# Shaping a minibinder against a DUF2513 protein

The target is a DUF2513 domain-containing protein from Mycolicibacterium.

Target sequence: MTEPVSAAQNTLRSEILDAASHDWVPMIEVDQIVTQQQLAAGDGERFDLVTSVVRTMLQEGLVSVGDLPGDGAETPDWGLSPDASVERIRGMYVDRHGEPEEWQYRIWFGLALGGDVRATSAG

Starting minibinder: SSPFSDIDDIKEDDDALQIRIARHLFETRNDPDLMIELIDFLIDLLKKNRDELSESNIRFIIFIIGKLIERLNQ

This is the structural model for those sequences.
């Protein structure tokens, strides 16, 4: 059974897609969107919101997630399933949230094929 | 002298240098004049340090310059 998508989820999803349509999106930017737009009241709600939205965006093929692309790579991509990617993000972003150097610029999102279609459709 | 002076430590680990460059890519995203300054800085870094930079860092810097130019053309 699919739960209703919250206004906070819609906002974060839209902001990630918009940012990804311009450039790679570091995890600090995702976290800053939550703070700047007041999408979560505390850390628990923040972590649930972020991991839930990221999971669905990966499942829907809107974004890829990975290390900073180096040496000729065009998009961040760990090559993991959405669930495995979320668990890796949880281990870094959630479990080590108080250690910002372990996640802020070590987790990156890029626009995927499905995201390109959504972005151009003003979706 | 430069807002990008933390990039000058080219002898540290490749991942650390690349992350700092990527941080500046992100932080300049809304300031085209700073994007141009970053391009100039990265070109100068290549010119002055080609022999000391790893091949990985050279390729990454060239890729980031291309990304910045692409961003400025939008």
């Amino acid at each position: 059974m699919t739960e209703p998508v919250s206004a906070a989820q819609n906002t974060l999803r839209s902001e990630i897609l918009d940012a990804a349509s311009h450039d790679w999106v570091p995890m600090i930017e995702v976290d800053q969107i939550v703070t700047q737009q007041q999408l979560a009241a505390g850390d628990g709600e923040r972590f649930d919101l972020v991991t839930s939205v990221v999971r669905t965006m990966l499942q829907e093929g809107l974004v890829s997630v990975g290390d900073l692309p180096g040496d000729g790579a065009e998009t961040p991509d760990w090559g993991l399933s959405p669930d495995a990617s979320v668990e890796r993000i949880r281990g870094m972003y959630v479990d080590r949230h108080g250690e910002p150097e372990e996640w802020q610029y070590r987790i990156w999102f890029g626009l995927a094929l499905g995201g390109d279609v959504r972005a151009t459709s003003a979706g | 002298s430069s807002p990008f002076s933390d990039i000058d430590d080219i002898k540290e680990d490749d991942d650390a240098l690349q992350i700092r460059i990527a941080r500046h890519l992100f932080e300049t995203r809304n300031d085209p004049d700073l994007m141009i300054e970053l391009i100039d800085f990265l070109i100068d870094l290549l010119k002055k340090n080609r022999d000391e930079l790893s091949e990985s860092n050279i390729r990454f810097i060239i890729f980031i310059i291309g990304k910045l130019i692409e961003r400025l053309n939008q």

The structures and the effects on binding described here all come from computational predictions of the interface, and none has been measured.

## Round 1: F63M+K67E

Carrying F63M+K67E, the modelled complex appears far less stable than that of the starting design, our first reference. In the reference, Phe63 and Lys67 on binder helix 4 both lie against target Trp24, and the lysine forms a salt bridge with target Asp23. The variant cannot be placed reliably, so any explanation is an inference. A glutamate would face a like charge at Asp23, and methionine offers the tryptophan no aromatic ring. Neither replacement is kept.

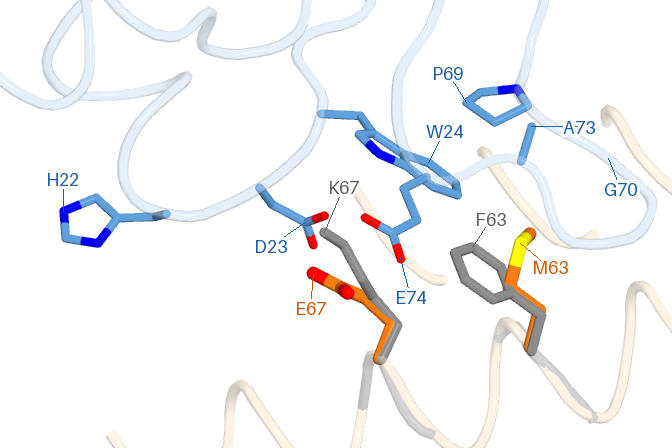
F63M+K67E laid onto the reference pose, with old side chains in gray, new ones in orange and target residues, including Asp23, Trp24 and Pro69, in blue. Here and below, any dashes link polar atoms that lie close in one sampled model; the description keeps to bonds found in a majority of the models.

## Round 2: F60R+K67R

The verdict on F60R+K67R is improved predicted binding. On helix 4, Phe60 simply rests against Leu68 and Gly70 in a target loop, whereas Arg60 keeps the Gly70 contact and hydrogen bonds to the backbone of Leu68 and Pro69. Exposed loop carbonyls are natural partners for a guanidinium group. Binder Arg67 takes over the lysine's contacts with target Asp23 and Trp24.

Elsewhere, binder Asp15 gains a salt bridge to target Arg106, and binder Phe63 settles against target Pro69 and Gly70. The new hydrogen bonds are a tempting explanation, but the credit belongs to the pair. This variant becomes the reference.

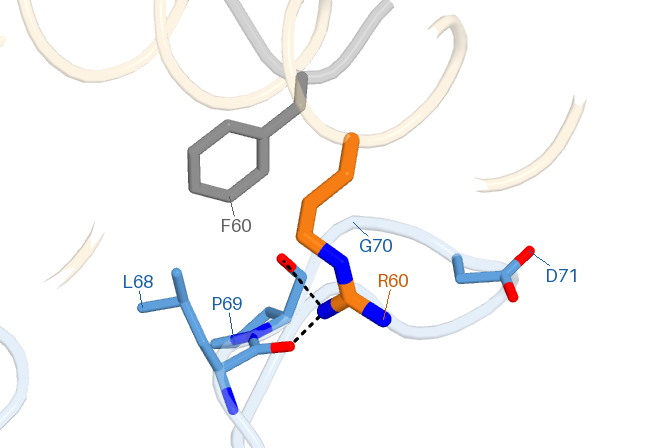
F60R beside the target loop from Leu68 to Asp71.

## Round 3: A22Y+F63E

Honestly, the A22Y+F63E mutant looks like a large step backward in the prediction. On binder helix 2, Tyr22 reaches target Trp24 and Leu68 as well as Trp108, which the alanine already touches. Binder Glu63, however, gives up the phenylalanine's packing against target Trp24, Pro69, Gly70 and Glu74, and sits near the negative charge of target Asp71. The binder also loses its Asp15 salt bridge and part of Arg60's grip on the loop. Crowding, repulsion and lost packing could all contribute, and the reference stands.

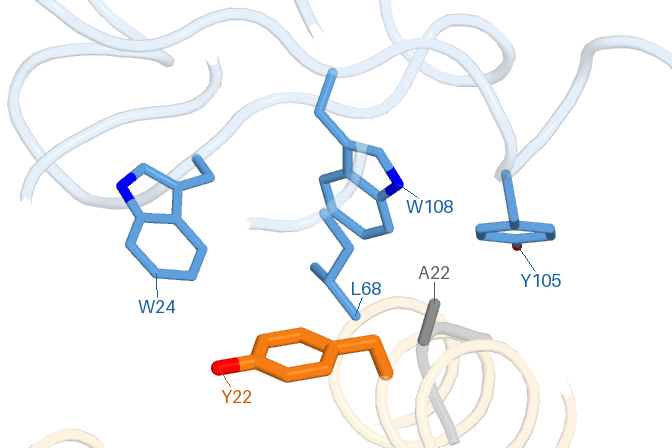
A22Y among target Trp24, Leu68, Tyr105 and Trp108.

## Round 4: F26V+E27S

The predicted affinity conferred by F26V+E27S trails that of the reference. Phe26 on binder helix 2 spreads across target Pro26, Ile28, Glu29 and Tyr105, while the shorter valine reaches only Tyr105 and Trp108. Binder Glu27 merely grazes Tyr105, and serine makes no lasting contact. The missing ring is the likelier cost, and a new salt bridge from binder Arg29 to target Glu29 does not rescue the variant. Both replacements are dropped.

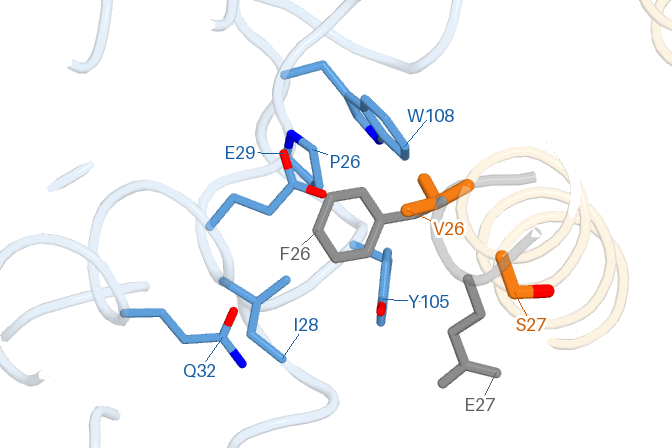
F26V+E27S with target Pro26, Ile28, Glu29, Tyr105 and Trp108.

## Round 5: I19E+R71F

Here is the call for I19E+R71F: predicted binding is sharply down. In the reference, Ile19 on binder helix 2 leans on target Tyr105 and Arg106, and Arg71 on helix 4 pairs with target Asp23. No dependable pose emerges for the variant. Phenylalanine cannot make that salt bridge, and glutamate probably substitutes poorly for isoleucine's hydrophobic surface, even with an arginine nearby. The reference is unchanged.

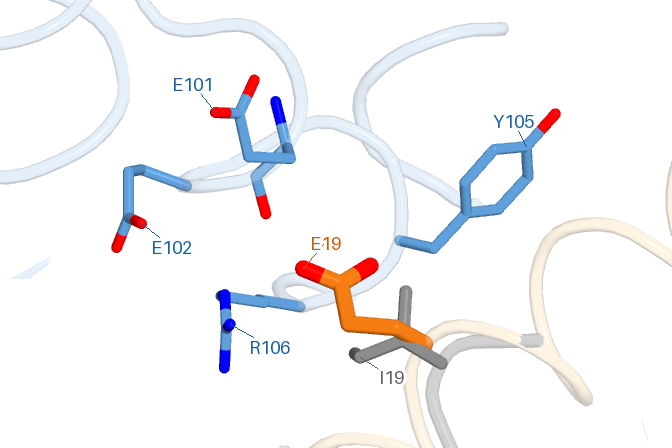
I19E laid onto the reference pose, near target Glu101, Glu102, Tyr105 and Arg106.

## Round 6: E27R+R71M

Judged against the reference, the E27R+R71M variant's predicted hold on the target is much looser. Again there is no trustworthy arrangement to inspect. Binder Glu27 has little contact to lose, so suspicion falls on the salt bridge between binder Arg71 and target Asp23, which neutral methionine cannot maintain. Reversing the charge at position 27 may carry its own penalty, though. Neither change goes forward.

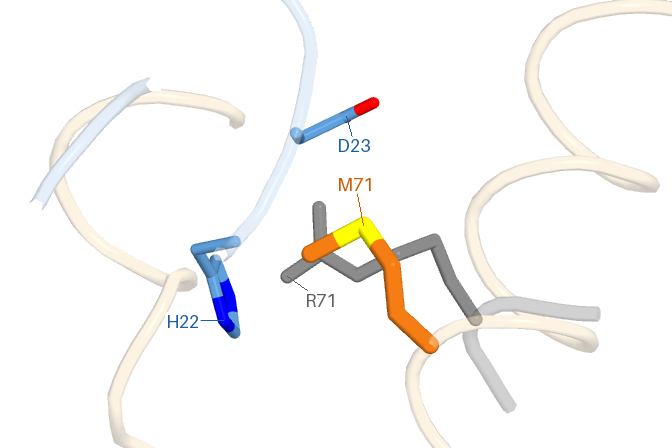
R71M next to target His22 and Asp23.

## Round 7: D15Y+R67E

With D15Y+R67E, the modelled complex appears far less stable than the reference. Each replacement removes the charge behind a salt bridge, binder Asp15 to target Arg106 in one case and binder Arg67 to target Asp23 in the other. The variant's pose is uncertain. As in round 1, an acid at position 67 would plausibly repel Asp23, although both times it comes with another change. The pair is discarded.

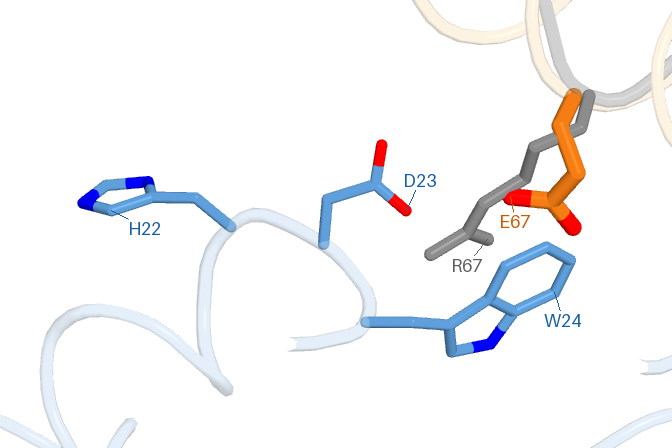
R67E laid onto the reference pose, beside target His22, Asp23 and Trp24.

## Round 8: A22G+N49H

For A22G+N49H, the computed verdict is improved binding. Binder Ala22 sits against target Trp108, while glycine only brushes target Leu68, Tyr105 and Trp108. Position 49, on binder helix 3, has no persistent target contact as either residue. Meanwhile, binder Gln18 now lies against Leu68 and hydrogen bonds to its backbone, and binder Arg60 loses its bond to target Pro69.

Glycine usually costs helix stability, but removing the methyl group may let helix 2 seat more comfortably. The contacts do not settle this or exclude an indirect effect of His49. Both replacements enter the reference.

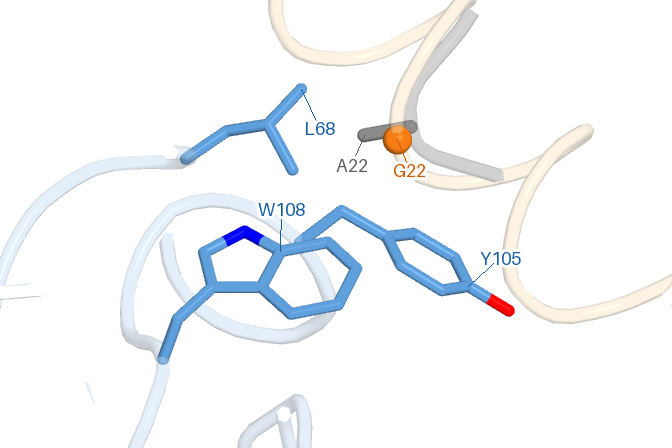
A22G facing target Leu68, Tyr105 and Trp108.

## Round 9: E27Y+R59L

The E27Y+R59L mutant looks, as modelled, like a step backward. Arg59 on binder helix 4 forms a salt bridge with target Asp71, which leucine hardly reaches. Binder Tyr27 stays as peripheral to target Tyr105 as the glutamate it replaces. Binder Ile19 gains contact with Tyr105, but the lost charge pair probably matters more. The round 8 design remains the reference.

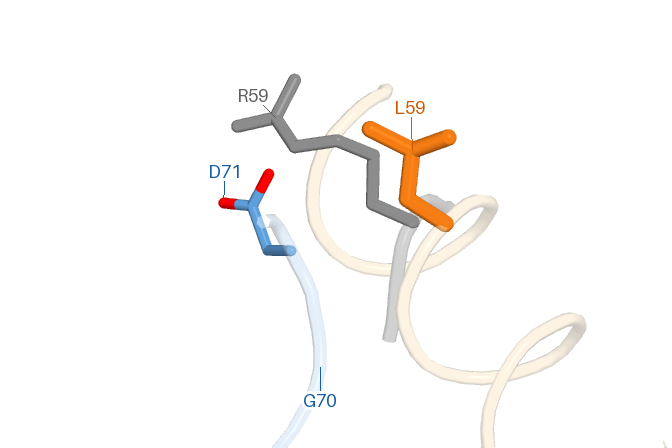
R59L alongside target Gly70 and Asp71.

## Round 10: D15L+R67M

The affinity expected from D15L+R67M roughly equals that of the reference. The salt bridges at both positions disappear, yet binder Leu15 lies along target Arg106 and binder Met67 still covers target Trp24. Binder Ile19 and Ile21 pick up target Tyr105 and Leu68, respectively, while binder Gln18 lets go of Leu68 and binder Ile64 of Trp24.

Hydrophobic packing seems able to compensate here, so neither salt bridge looks indispensable. With no clear gain, the reference is retained.

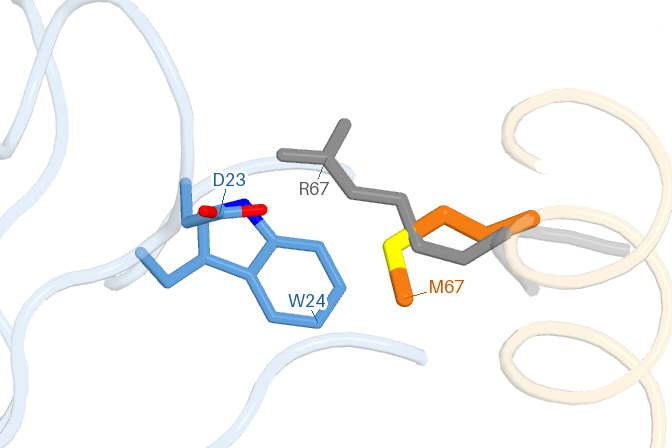
R67M with target Asp23 and Trp24.

## Round 11: G22L+R60N

The call for G22L+R60N is that predicted binding is far down. Binder Leu22 presses against target Leu68 and Trp108. The short Asn60 touches target Pro69 but lacks arginine's hydrogen bond to the Leu68 backbone. Other binder contacts with that loop go too, including the Arg59 salt bridge and packing from Gln18 and Phe63. As in round 3, bulk at position 22 may wedge the partners apart, though its effect cannot be separated from the loss of Arg60. Neither is kept.

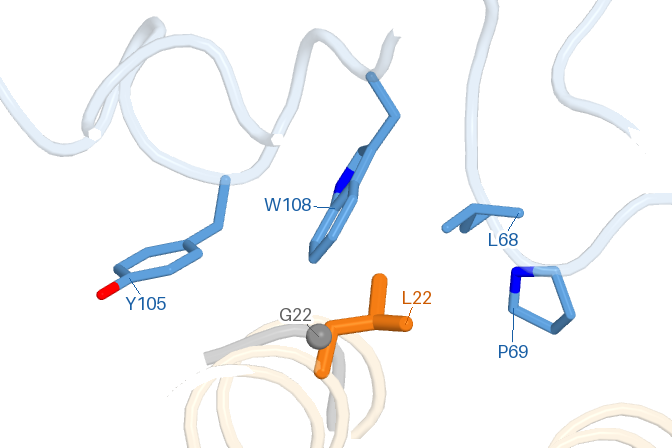
G22L amid target Leu68, Pro69, Tyr105 and Trp108.

## Round 12: F63Y+R71E

Set against the reference, the F63Y+R71E variant has a looser predicted hold. Binder Tyr63 preserves the ring's contacts with target Trp24, Pro69, Gly70 and Glu74, although neighbouring binder Ile64 slips off Trp24. Binder Glu71 puts a negative charge beside target Asp23, where arginine makes a salt bridge. That reversal is the more evident liability, and tyrosine's own effect remains open. The reference stays.

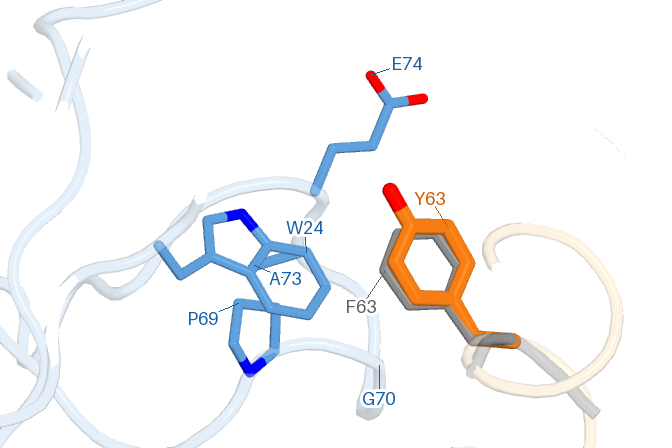
F63Y surrounded by target Trp24, Pro69, Gly70, Ala73 and Glu74.

## Round 13: I19K+R60L

Carrying I19K+R60L, the predicted complex appears much less stable than the reference. Binder Lys19 still lies against target Arg106, but now brings a like charge to it. Binder Leu60 touches target Leu68 and Gly70, with no side-chain donor for the backbone. The hydrogen bonds from binder Gln18 to Leu68 and from binder Ser56 to target Asp71 also vanish. Repulsion and weaker polar anchoring of the loop probably combine, and the variant is set aside.

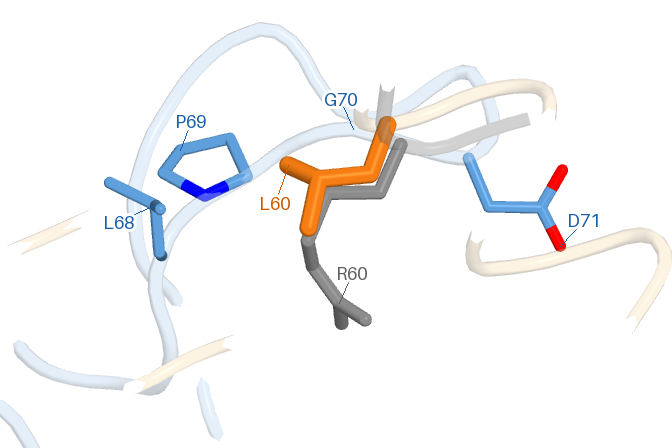
R60L by target Leu68, Pro69, Gly70 and Asp71.

## Round 14: I21L+R71P

The verdict on I21L+R71P is reduced predicted binding. Position 21 on binder helix 2 only skims target Leu68, whether as isoleucine or leucine. Binder Pro71 gives up both the packing and the salt bridge with target Asp23, and may also fray the end of helix 4. This makes the proline the likelier cause. Both replacements are left behind.

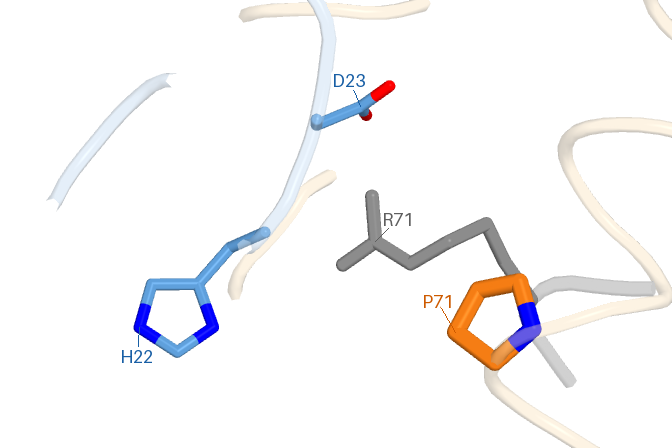
R71P near target His22 and Asp23.

## Round 15: R23K+L25F

Honestly, the R23K+L25F mutant looks like an improvement in the prediction. Both sites are on binder helix 2. Lys23 rests on target Tyr105 just as the arginine does. Where Leu25 meets only target Trp24, Phe25 extends to target Asp23 and Trp108 as well. Binder Ile19 gains Tyr105, while binder Gln18 releases target Leu68.

A broad aromatic ring should suit this tryptophan-rich patch, which makes Phe25 the more persuasive explanation, although it is not tested alone. The two are carried forward as the new reference.

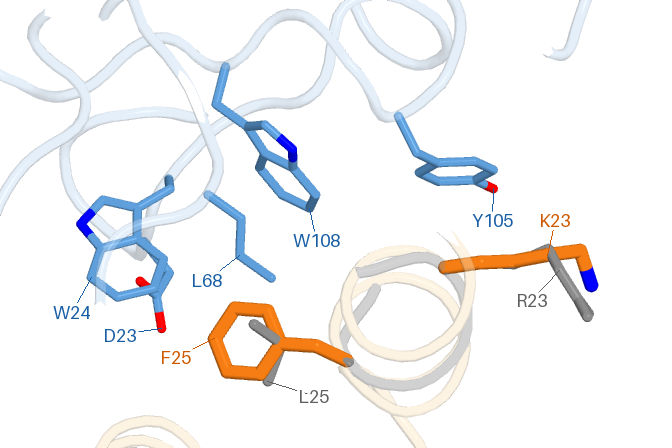
R23K+L25F with target Asp23, Trp24, Leu68, Tyr105 and Trp108.

## Round 16: R60Y+R67I

The computed affinity with R60Y+R67I falls far short of the reference. Binder Arg60 by now simply lies against target Leu68, and tyrosine keeps that contact while adding Gly70. Binder Ile67 loses both target Asp23 and Trp24, unlike the methionine of round 10, which holds on to the tryptophan. On helix 2, Phe25 parts from target Asp23 and Trp108, and Phe26 from target Ile28. Isoleucine may lack the reach, or tyrosine may shift the binder's seating. Neither is adopted.

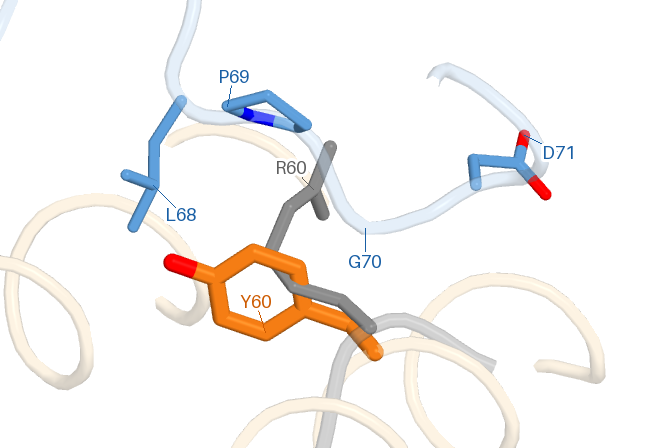
R60Y beside target Leu68, Pro69, Gly70 and Asp71.

## Round 17: F25K+R67K

Here is the call for F25K+R67K: computed binding is steeply down. In the reference, binder Phe25 and Arg67 both engage target Asp23 and Trp24, but the variant finds no convincing placement. Lysine at 67 makes those same contacts in the starting design, so the stronger suspect is Lys25, which puts a flexible, charged chain where a ring covers target Trp24 and Trp108. The reference holds.

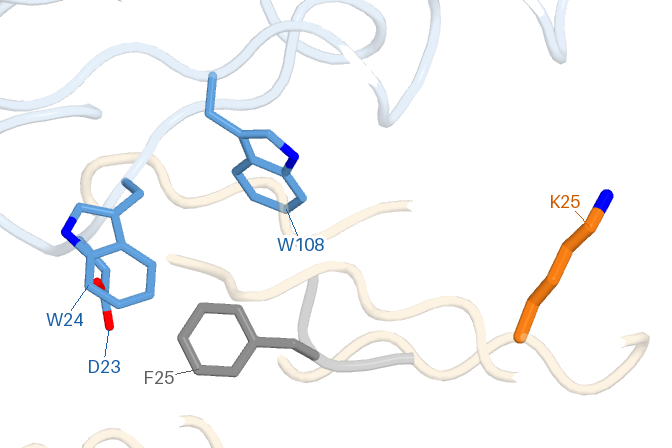
F25K laid onto the reference pose, with target Asp23, Trp24 and Trp108.

## Round 18: F26N+R60V

Judged against the reference, the F26N+R60V variant's modelled grip is looser. Binder Asn26 retains target Pro26 and Tyr105 but loses Ile28 and Glu29, echoing the smaller footprint of round 4. Binder Val60 touches target Gly70 and Asp71 in place of Leu68. Binder Arg59 adds packing against Asp71, and binder Ile19 leaves Tyr105. Both new side chains may be too short for their sites, and neither is retained.

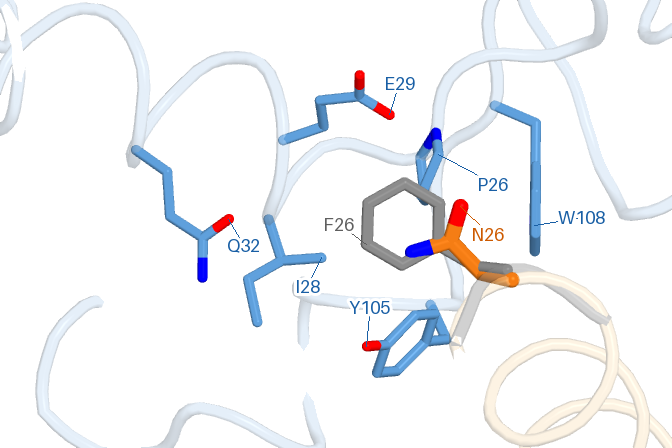
F26N opposite target Pro26, Ile28, Glu29 and Tyr105.

## Round 19: F25K+R67A

With F25K+R67A, the modelled complex appears far less stable than the reference. As in round 17, a binder with Lys25 cannot be positioned with any certainty. Beyond the loss of that ring, binder Ala67 has neither the charge to pair with target Asp23 nor, presumably, the length to cover target Trp24. The repeated result points toward Lys25 without isolating it, and the reference is kept.

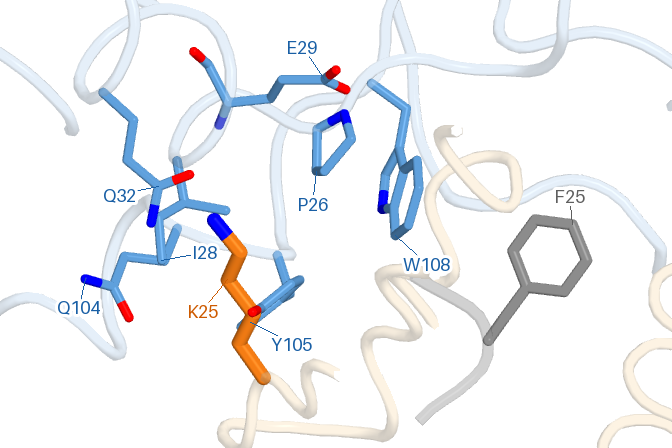
F25K laid onto the reference pose, with target Pro26, Ile28, Glu29, Tyr105 and Trp108.

## The final design and what the target wants

The best design overall is the one from round 15. It carries A22G+R23K+L25F+N49H+F60R+K67R, has a confidently modelled interface and is predicted to bind far better than the start.

Final sequence: SSPFSDIDDIKEDDDALQIRIGKHFFETRNDPDLMIELIDFLIDLLKKHRDELSESNIRRIIFIIGRLIERLNQ

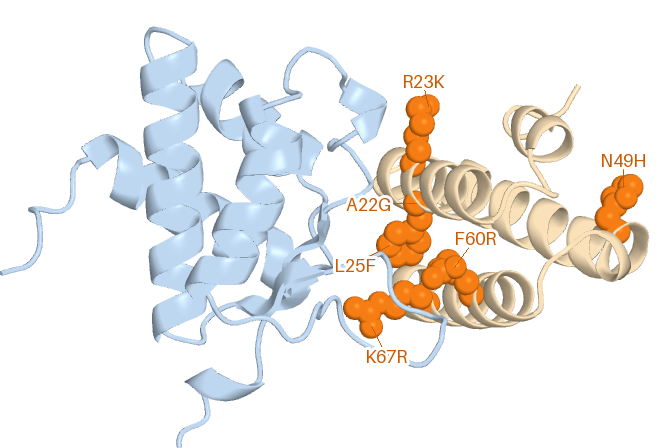
The whole final complex, with the target in pale blue, the binder in pale orange and side chains that differ from the start as orange spheres.

Because replacements always come in pairs, preferences at single positions are inferences. The predictions favor an aromatic core presented by binder helices 2 and 4. Phe25 covers target Trp24 and Trp108, Phe26 spans target Pro26, Ile28, Glu29 and Tyr105, and Phe63, supported by Ile64, links target Trp24 to the loop around Pro69. They also favor hydrophobic Ile19 against target Tyr105 and Arg106, and a very small residue at binder position 22.

Around that core, the predictions favor arginines on helix 4: Arg59 for target Asp71, Arg60 for the loop at target Leu68, and Arg67 and Arg71 for target Asp23. Every variant that replaces Arg71 fares worse. Position 67 seems chiefly to need a long side chain that reaches target Trp24, since methionine is tolerated there when leucine also replaces binder Asp15, the salt-bridge partner of target Arg106.

The predictions argue against acids at binder positions 63, 67 and 71, near the target's aspartates, and against either charge at 19, bulk at 22, lysine at 25 or a smaller side chain at 26.